Researcher: The target is a CMP/dCMP-type deaminase domain-containing protein from Planctomycetia.

Target sequence: MAENELTKAAIGFLTIVDNSAHGLFGGYLILNPAGRPVEFHCTAPVRPNRAQEILYGTTLKPYLYGEQIARTLIEKSKILPKVVCFDQSCALCVRPLVSIPAILVENANGRDEVPENQILWHKNQIFSALPGYPDDIPSVRKVLEDLVIEFDFMEPFERIHNAILEAQKGN

Starting minibinder: DDDDDDIDSYLVLYFDDDGNLVEIIIFGRSDTPEAFEIIKFFLKIAGSAVVVFGVPVSDEAKAELEKLLRN

Predicted starting complex, target first:
């Protein structure tokens, strides 16, 4: 076993940036417990073909976000994080295709309590698992026990978004 | 299904324990303008990081990206 101690509690953050001019860009950022990057993965833009646009209907977005982009990003990473966080429910649909616990992160919007199958994190965010994967919630609780300070689970998605947008500006 | 494997161009950044960018790996084709812009941006900020062209980057794409690095 050669895995070092700094990567044992790594947390993955995956989001898809929709740029209507350029298509979908997948971004996947793996952080150590201090919130510093360990890995970052980025796709070239993904666009549906004409048949997909016409025939997939409401399944198109989960297919592109989850099955095509998120699956590829997760399968190609070197570091295996303890959990992958999503800010988009259509990307969370990847969960059956991967072996890593996965949660959706949402703003709490002033809620003081959540059902037992969700986590309320410092009154800032709510974590939920894909239906059929209830054990992912206990897995996240274990990851949270290792965090020393209040961690903003929305901020890493902003980093990914900004990195991809900055790259698209060219230079 | 083969559609799951149709992601064009792919880029990976690796950081060491001190937070330094140490390696950039570029996979696949880099022949679309959008892919070039993303790759070009990260190569310009790479500093002393090692740049690796992963399989299957074409010889033509590799040569073009190496030319861009020198500018």
């Amino acid at each position: 076993m050669a895995e070092n101690e700094l990567t044992k509690a790594a947390i993955g953050f995956l989001t898809i940036v929709d740029n209507s001019a350029h298509g979908l860009f997948g971004g996947y950022l793996i952080l150590n417990p201090a919130g510093r990057p360990v890995e970052f993965h980025c796709t070239a833009p993904v666009r549906p073909n004409r048949a997909q646009e016409i025939l997939y209907g409401t399944t198109l977005k989960p297919y592109l976000y989850g099955e095509q982009i998120a699956r590829t990003l997760i399968e190609k990473s070197k570091i295996l994080p303890k959990v992958v966080c999503f800010d988009q429910s259509c990307a969370l649909c990847v969960r059956p295709l991967v072996s890593i616990p996965a949660i959706l992160v949402e703003n709490a919007n002033g809620r003081d309590e959540v059902p037992e199958n969700q986590i309320l994190w410092h009154k800032n965010q709510i974590f939920s698992a894909l239906p059929g994967y209830p054990d992912d919630i206990p897995s996240v609780r274990k990851v949270l026990e290792d965090l020393v300070i209040e961690f903003d689970f929305m901020e890493p998605f902003e980093r990914i978004h900004n990195a991809i947008l900055e790259a698209q500006k060219g230079n | 299904d083969d559609d799951d494997d149709d992601i064009d161009s792919y880029l990976v950044l690796y950081f060491d324990d001190d937070g330094n960018l140490v390696e950039i790996i570029i996979f696949g084709r880099s022949d679309t303008p959008e892919a070039f812009e993303i790759i070009k941006f990260f190569l310009k900020i790479a500093g002393s990081a090692v740049v690796v062209f992963g399989v299957p980057v074409s010889d033509e794409a590799k040569a073009e990206l190496e030319k861009l690095l020198r500018n």

Modeller: All structures and binding outcomes here are computed predictions, untested by experiment.

Researcher: The first trial is E37K, in the binder's helix, where E37 grazes target A167 and G170. Is it harmful or helpful to the complex?

Modeller: Helpful, by prediction. K37 rests against target Q168 and hydrogen-bonds to its backbone, probably because lysine offers a donor that glutamate lacks. This becomes the parent sequence.

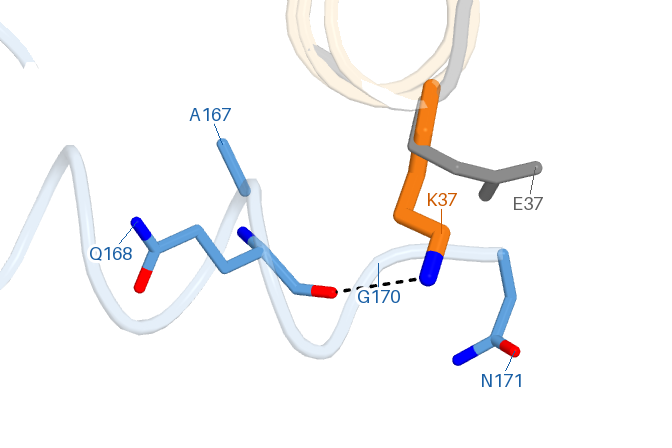
E37K near target A167, Q168, G170 and N171, with the old side chain gray, the new one orange and target residues blue. Only one of the repeated predictions is pictured each time, with dashes for its possible hydrogen bonds; only those that persist from model to model count as bonds in the text.

Researcher: In the binder's strand, S9 pairs backbones with target A44. Does S9M weaken or strengthen the association?

Modeller: It is predicted to do neither, so the parent sequence stands. Methionine keeps the pairing and adds packing against A44, apparently for little gain.

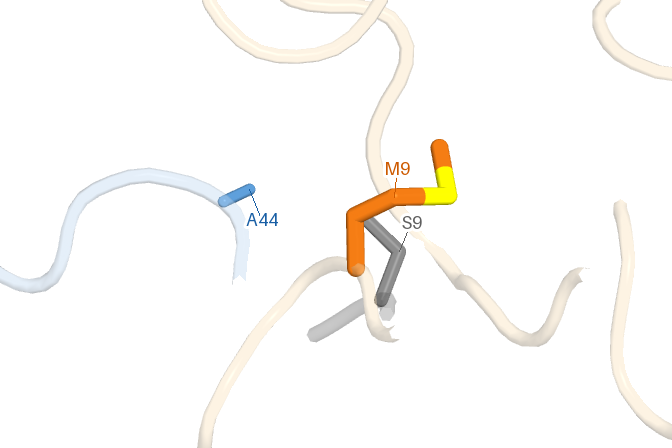
S9M beside target A44.

Researcher: Binder loop residue D1 has no lasting target contact. Would a D1N variant lose grip?

Modeller: No, its modelled grip stays about the same, and D1 remains. Asparagine finds no steady partner either, so this charge probably matters little.

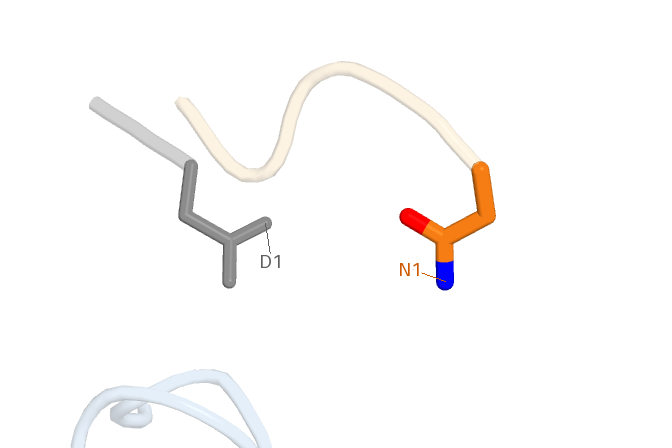
D1N, with the old binder overlaid on the new pose and no target residue close enough to draw.

Researcher: Binder strand residue L13 pairs backbones with target F40 and packs against it. Is L13V a stronger or weaker binder than the parent sequence?

Modeller: Weaker, in the prediction, and it is dropped. The binder cannot be placed reliably; perhaps the shorter, beta-branched valine fits poorly beside F40.

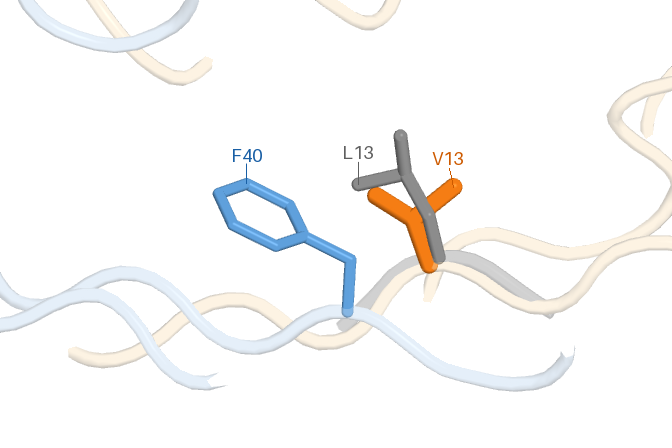
L13V beside target F40.

Researcher: Binder loop residue I7 touches target T43 and T72, loop residue N20 has no steady partner, and helix residue E34 hydrogen-bonds to target H22 and touches P45. Suppose I7A, N20D and E34Q were introduced. What would happen to binding?

Modeller: It is expected to weaken, so none is kept. No dependable pose emerges. Losing I7's hydrophobic bulk may contribute, but the substitutions cannot be separated.

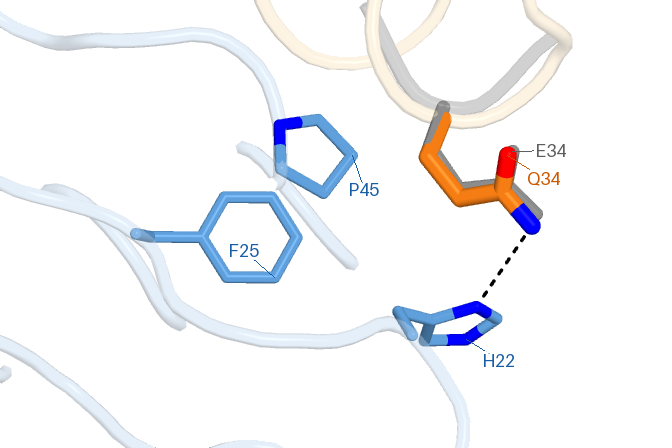
E34Q near target H22, F25 and P45.

Researcher: Back at binder L13, alongside target F40, is L13I harmful or helpful?

Modeller: Harmful, as modelled, so leucine stays. Placement is again uncertain. Isoleucine matches leucine's size but branches like valine, suggesting that shape matters here.

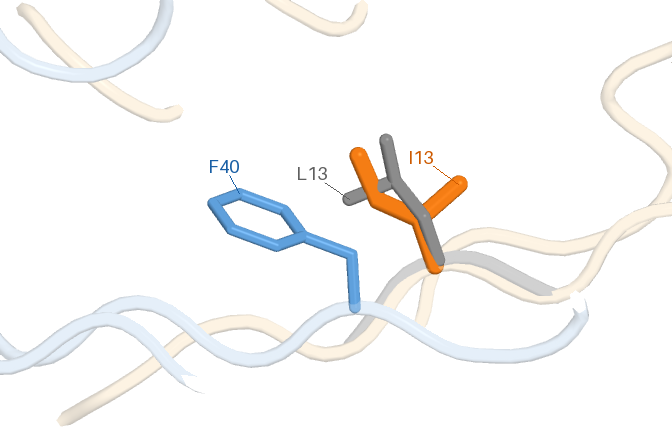
L13I beside target F40.

Researcher: On the binder's strand, Y10 lies against target T43 and K76, and L11 pairs backbones with target C42. Do Y10A and L11I together weaken or strengthen the association?

Modeller: They strengthen the predicted association, and both carry forward. A10 and I11 each bond to C42's backbone. Target A44 switches backbone partner from binder S9 to D8, S9 hydrogen-bonds to target H41, and binder I7 reaches target Q68. The strand seems to settle differently, though neither substitution can take sole credit.

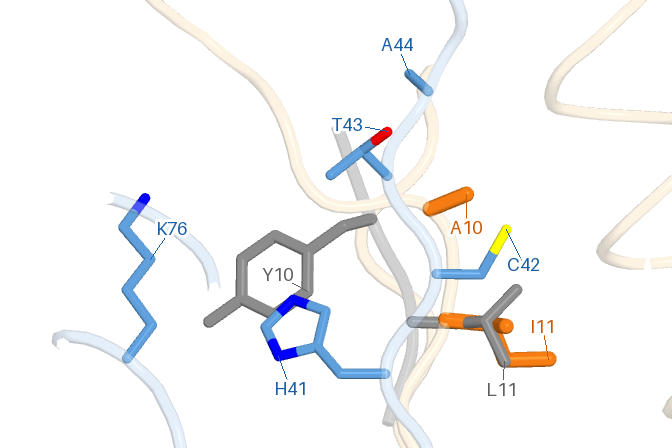
Y10A and L11I with target H41, C42, T43, A44 and K76.

Researcher: Binder strand residue Y14 leans on target E39 and K78. If Y14W were made, would it lose grip?

Modeller: Yes, its computed grip loosens greatly, so tyrosine stays. No trustworthy bound arrangement appears, possibly because the larger indole does not fit.

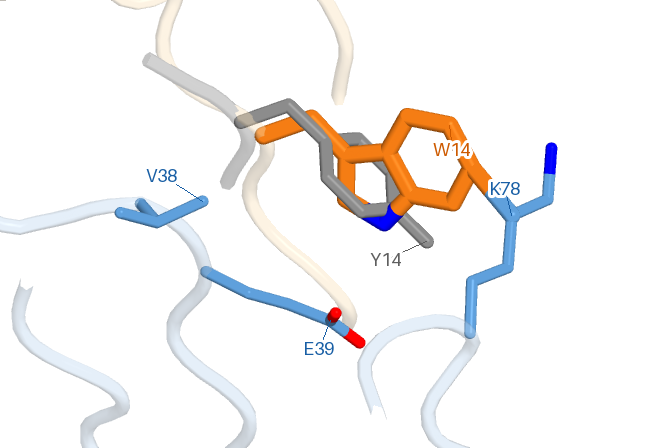
Y14W near target V38, E39 and K78.

Researcher: Binder S9 hydrogen-bonds to target H41, and A10 to target C42. Binder E34 contacts target H22, F25, P45 and Q168 and forms a salt bridge with R47. Is a variant with S9M, A10T and E34Q stronger or weaker?

Modeller: Stronger, by prediction, and it becomes the parent sequence. M9 packs against target A44 and takes back its backbone bond, T10 makes only glancing contacts, and I7 gains target I69. Q34 loses the salt bridge but keeps its bonds to H22 and Q168. S9M was neutral alone and E34Q was in a losing set, so context may matter.

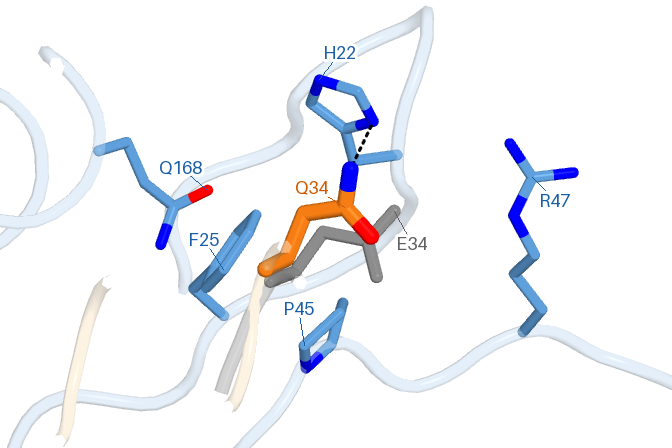
E34Q among target H22, F25, P45, R47 and Q168.

Researcher: In the binder's opening loop, D4 brushes target T72, while D6 hydrogen-bonds to target Y63 and touches Q68. Binder helix residue I45 has no stable contact. What would D4N, D6S and I45R do to binding?

Modeller: Predicted binding improves, and all three are kept. N4 hydrogen-bonds to target T72, S6 to Q68, and R45 to target N171's backbone. These bonds may help, as may having less negative charge near target E75.

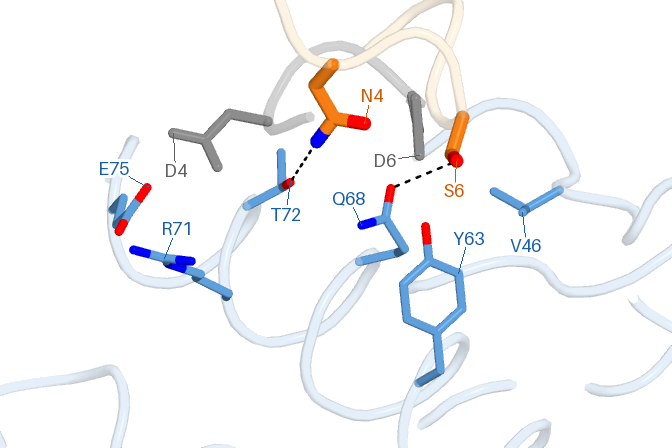
D6S and D4N near target Y63, Q68, T72 and E75.

Researcher: Along the binder's strand, V12 touches target H41, Y14 touches target E39 and K78, and F15 touches target P37 and V38. Are V12I, Y14V and F15L together harmful or helpful?

Modeller: Very harmful, in the prediction, and they are discarded. The binder has no convincing placement. Removing two aromatic rings plausibly costs packing, though V12I could contribute too.

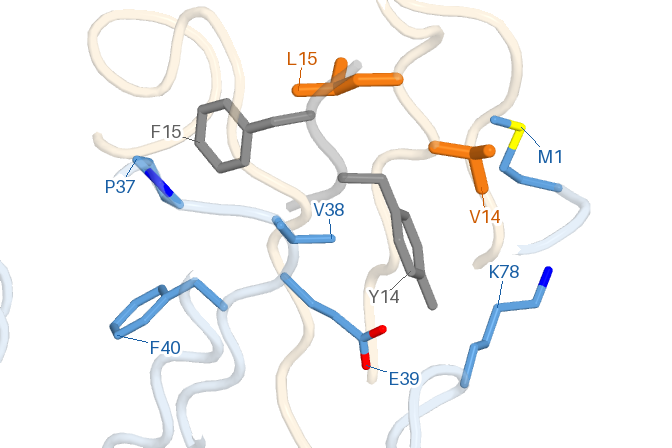
F15L and Y14V near target P37, V38, E39 and K78.

Researcher: Binder loop residue D17 has no persistent contact. Does D17E weaken or strengthen the association?

Modeller: Neither, as computed, so D17 stays. The longer glutamate reaches target L6, but that contact seems peripheral.

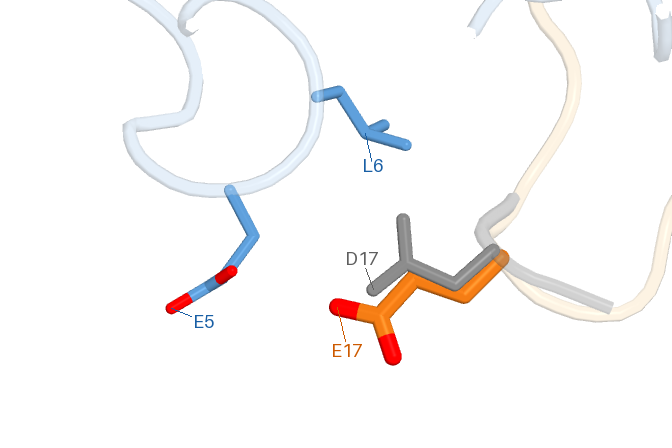
D17E near target E5 and L6.

Researcher: Binder I11 pairs with target C42. On the binder's helix, K37 touches target Q168, K169 and G170, and I38 touches target F25, C42 and A167. Would I11L, K37V and I38L cost grip?

Modeller: Yes, the modelled grip loosens sharply, and the parent sequence stands. L11 keeps its contacts, but V37 retains only Q168 and L38 loses C42. Poorer helix packing is a plausible cause.

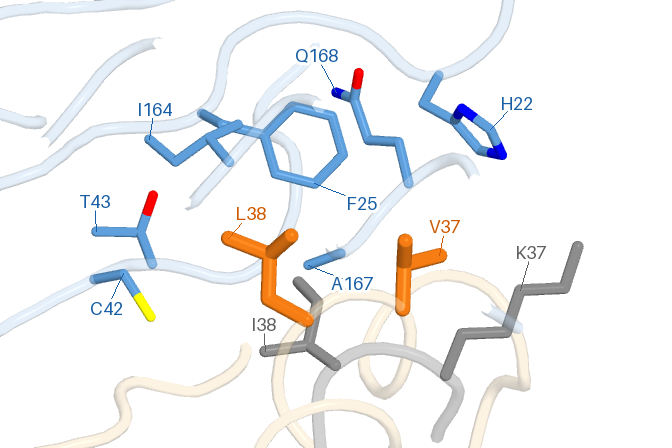
I38L and K37V near target F25, C42, A167 and Q168.

Researcher: Binder helix residue F41 lies across target E166, A167 and G170. Is F41V stronger or weaker than the parent sequence?

Modeller: Far weaker, by prediction, so F41 stays. Valine loses E166, while binder Q34 lets go of target H22, and K37 of target Q168. The large ring probably helps seat the whole helix.

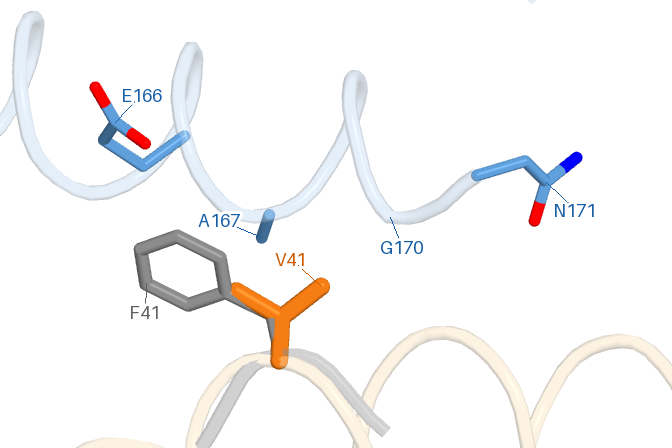
F41V against target E166, A167, G170 and N171.

Researcher: Binder M9 packs against target A44, Q34 hydrogen-bonds to target H22, and F41 covers target E166, A167 and G170. Suppose M9Q, Q34L and F41H were introduced. What then?

Modeller: Binding is expected to weaken greatly, and none is kept. Q9 retains only the backbone bond, L34 touches target F25 and P45 but loses H22, and binder H41 merely skims the surface. Binder S6 also loses target Q68. Several losses probably add up.

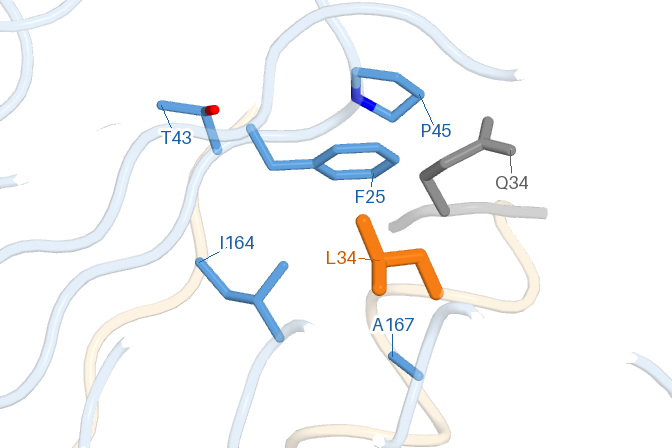
Q34L near target F25 and P45, with the old binder overlaid on the new pose.

Researcher: Binder L13 pairs with target F40, F15 pairs with target V38, and helix residue K40 grazes target G170. Are L13F, F15Y and K40Q harmful or helpful?

Modeller: Very harmful to the predicted complex, so they are dropped. The pose changes: F13 takes over F15's contacts with target P37 and V38, Y15 meets target R36 and P37, and Q40 has no steady partner. The strand appears to slip out of register.

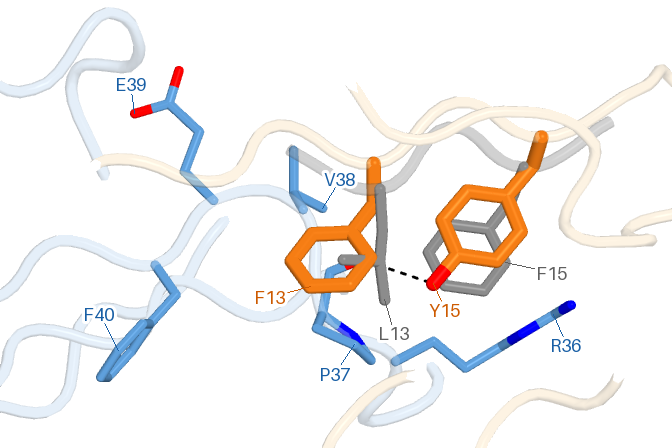
F15Y and L13F along target R36 to F40, with the old binder overlaid on the new pose.

Researcher: Binder T10 lightly touches target C42, T43, L73 and K76. On the binder's helix, A35 brushes target A44, and K44 target N171. Do T10Q, A35Q and K44R weaken or strengthen the association?

Modeller: They weaken it greatly, as modelled, and are not kept. Q10 hydrogen-bonds to target H41, R44 bonds to target G170's backbone, and Q35 meets A44, while binder S6, I11 and K37 lose some packing. These mixed changes do not explain so large a drop.

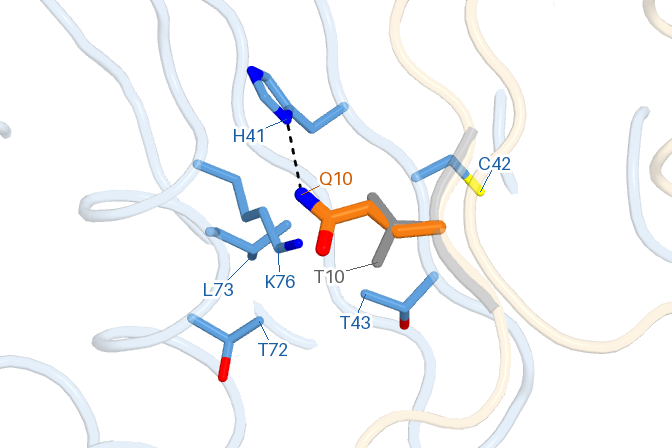
T10Q near target H41, C42, T43 and K76.

Researcher: Binder K37 rests against target Q168, K169 and G170. If K37N were made, would it lose grip?

Modeller: No, its predicted grip tightens, and the substitution is kept. N37 preserves that packing and hydrogen-bonds to the backbones of Q168 and K169. A short amide seems better placed for this backbone than a long, flexible lysine.

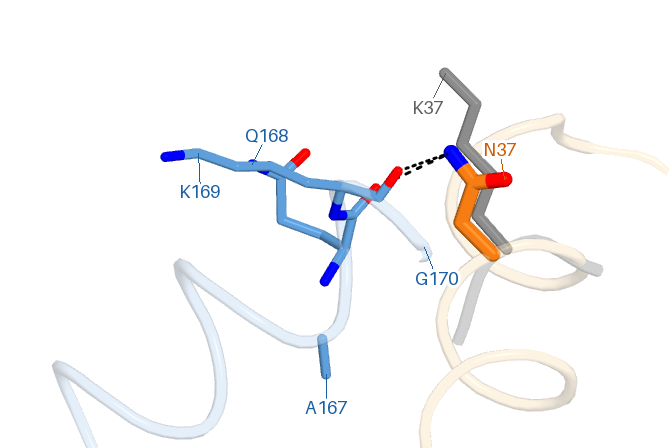
K37N beside target A167, Q168, K169 and G170.

Researcher: Which design is best overall?

Modeller: The one carrying D4N, D6S, S9M, Y10T, L11I, E34Q, E37N and I45R. It is predicted to bind far better than the start, with a confidently modelled interface.

Final sequence: DDDNDSIDMTIVLYFDDDGNLVEIIIFGRSDTPQAFNIIKFFLKRAGSAVVVFGVPVSDEAKAELEKLLRN

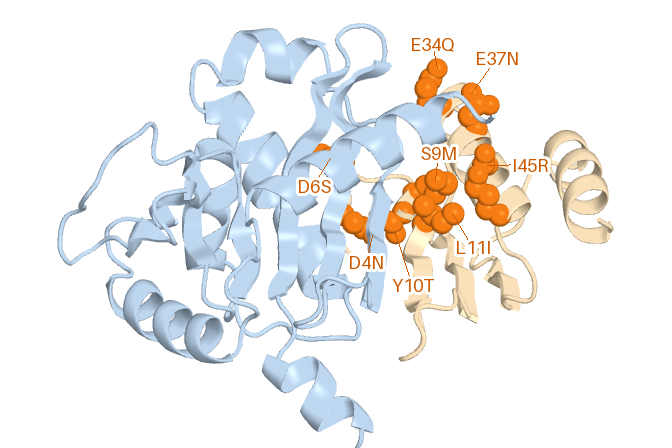
The final complex, with the target pale blue, the binder pale orange and side chains that differ from the start as orange spheres.

Researcher: What does this target want from a binder?

Modeller: The predictions favor a strand whose positions 9, 11, 13 and 15 pair with the backbones of target A44, C42, F40 and V38. They favor leucine at binder 13, tyrosine at 14 and, on evidence from combined substitutions only, phenylalanine at 15 and a small residue at 10. In the preceding loop, they lean toward fewer acidic residues, with hydrophobic I7 retained.

On the binder's helix, they favor aromatic F41 over target E166 and A167, and a hydrogen-bond donor at 37, asparagine being the best tried. With less certainty, they favor Q34 bonding to target H22, I38 packing against target F25 and C42, and R45 reaching target N171.

They argue against beta-branching at binder 13, tryptophan at 14, shrinking F41, and combinations that shift the strand's register at target V38 and F40.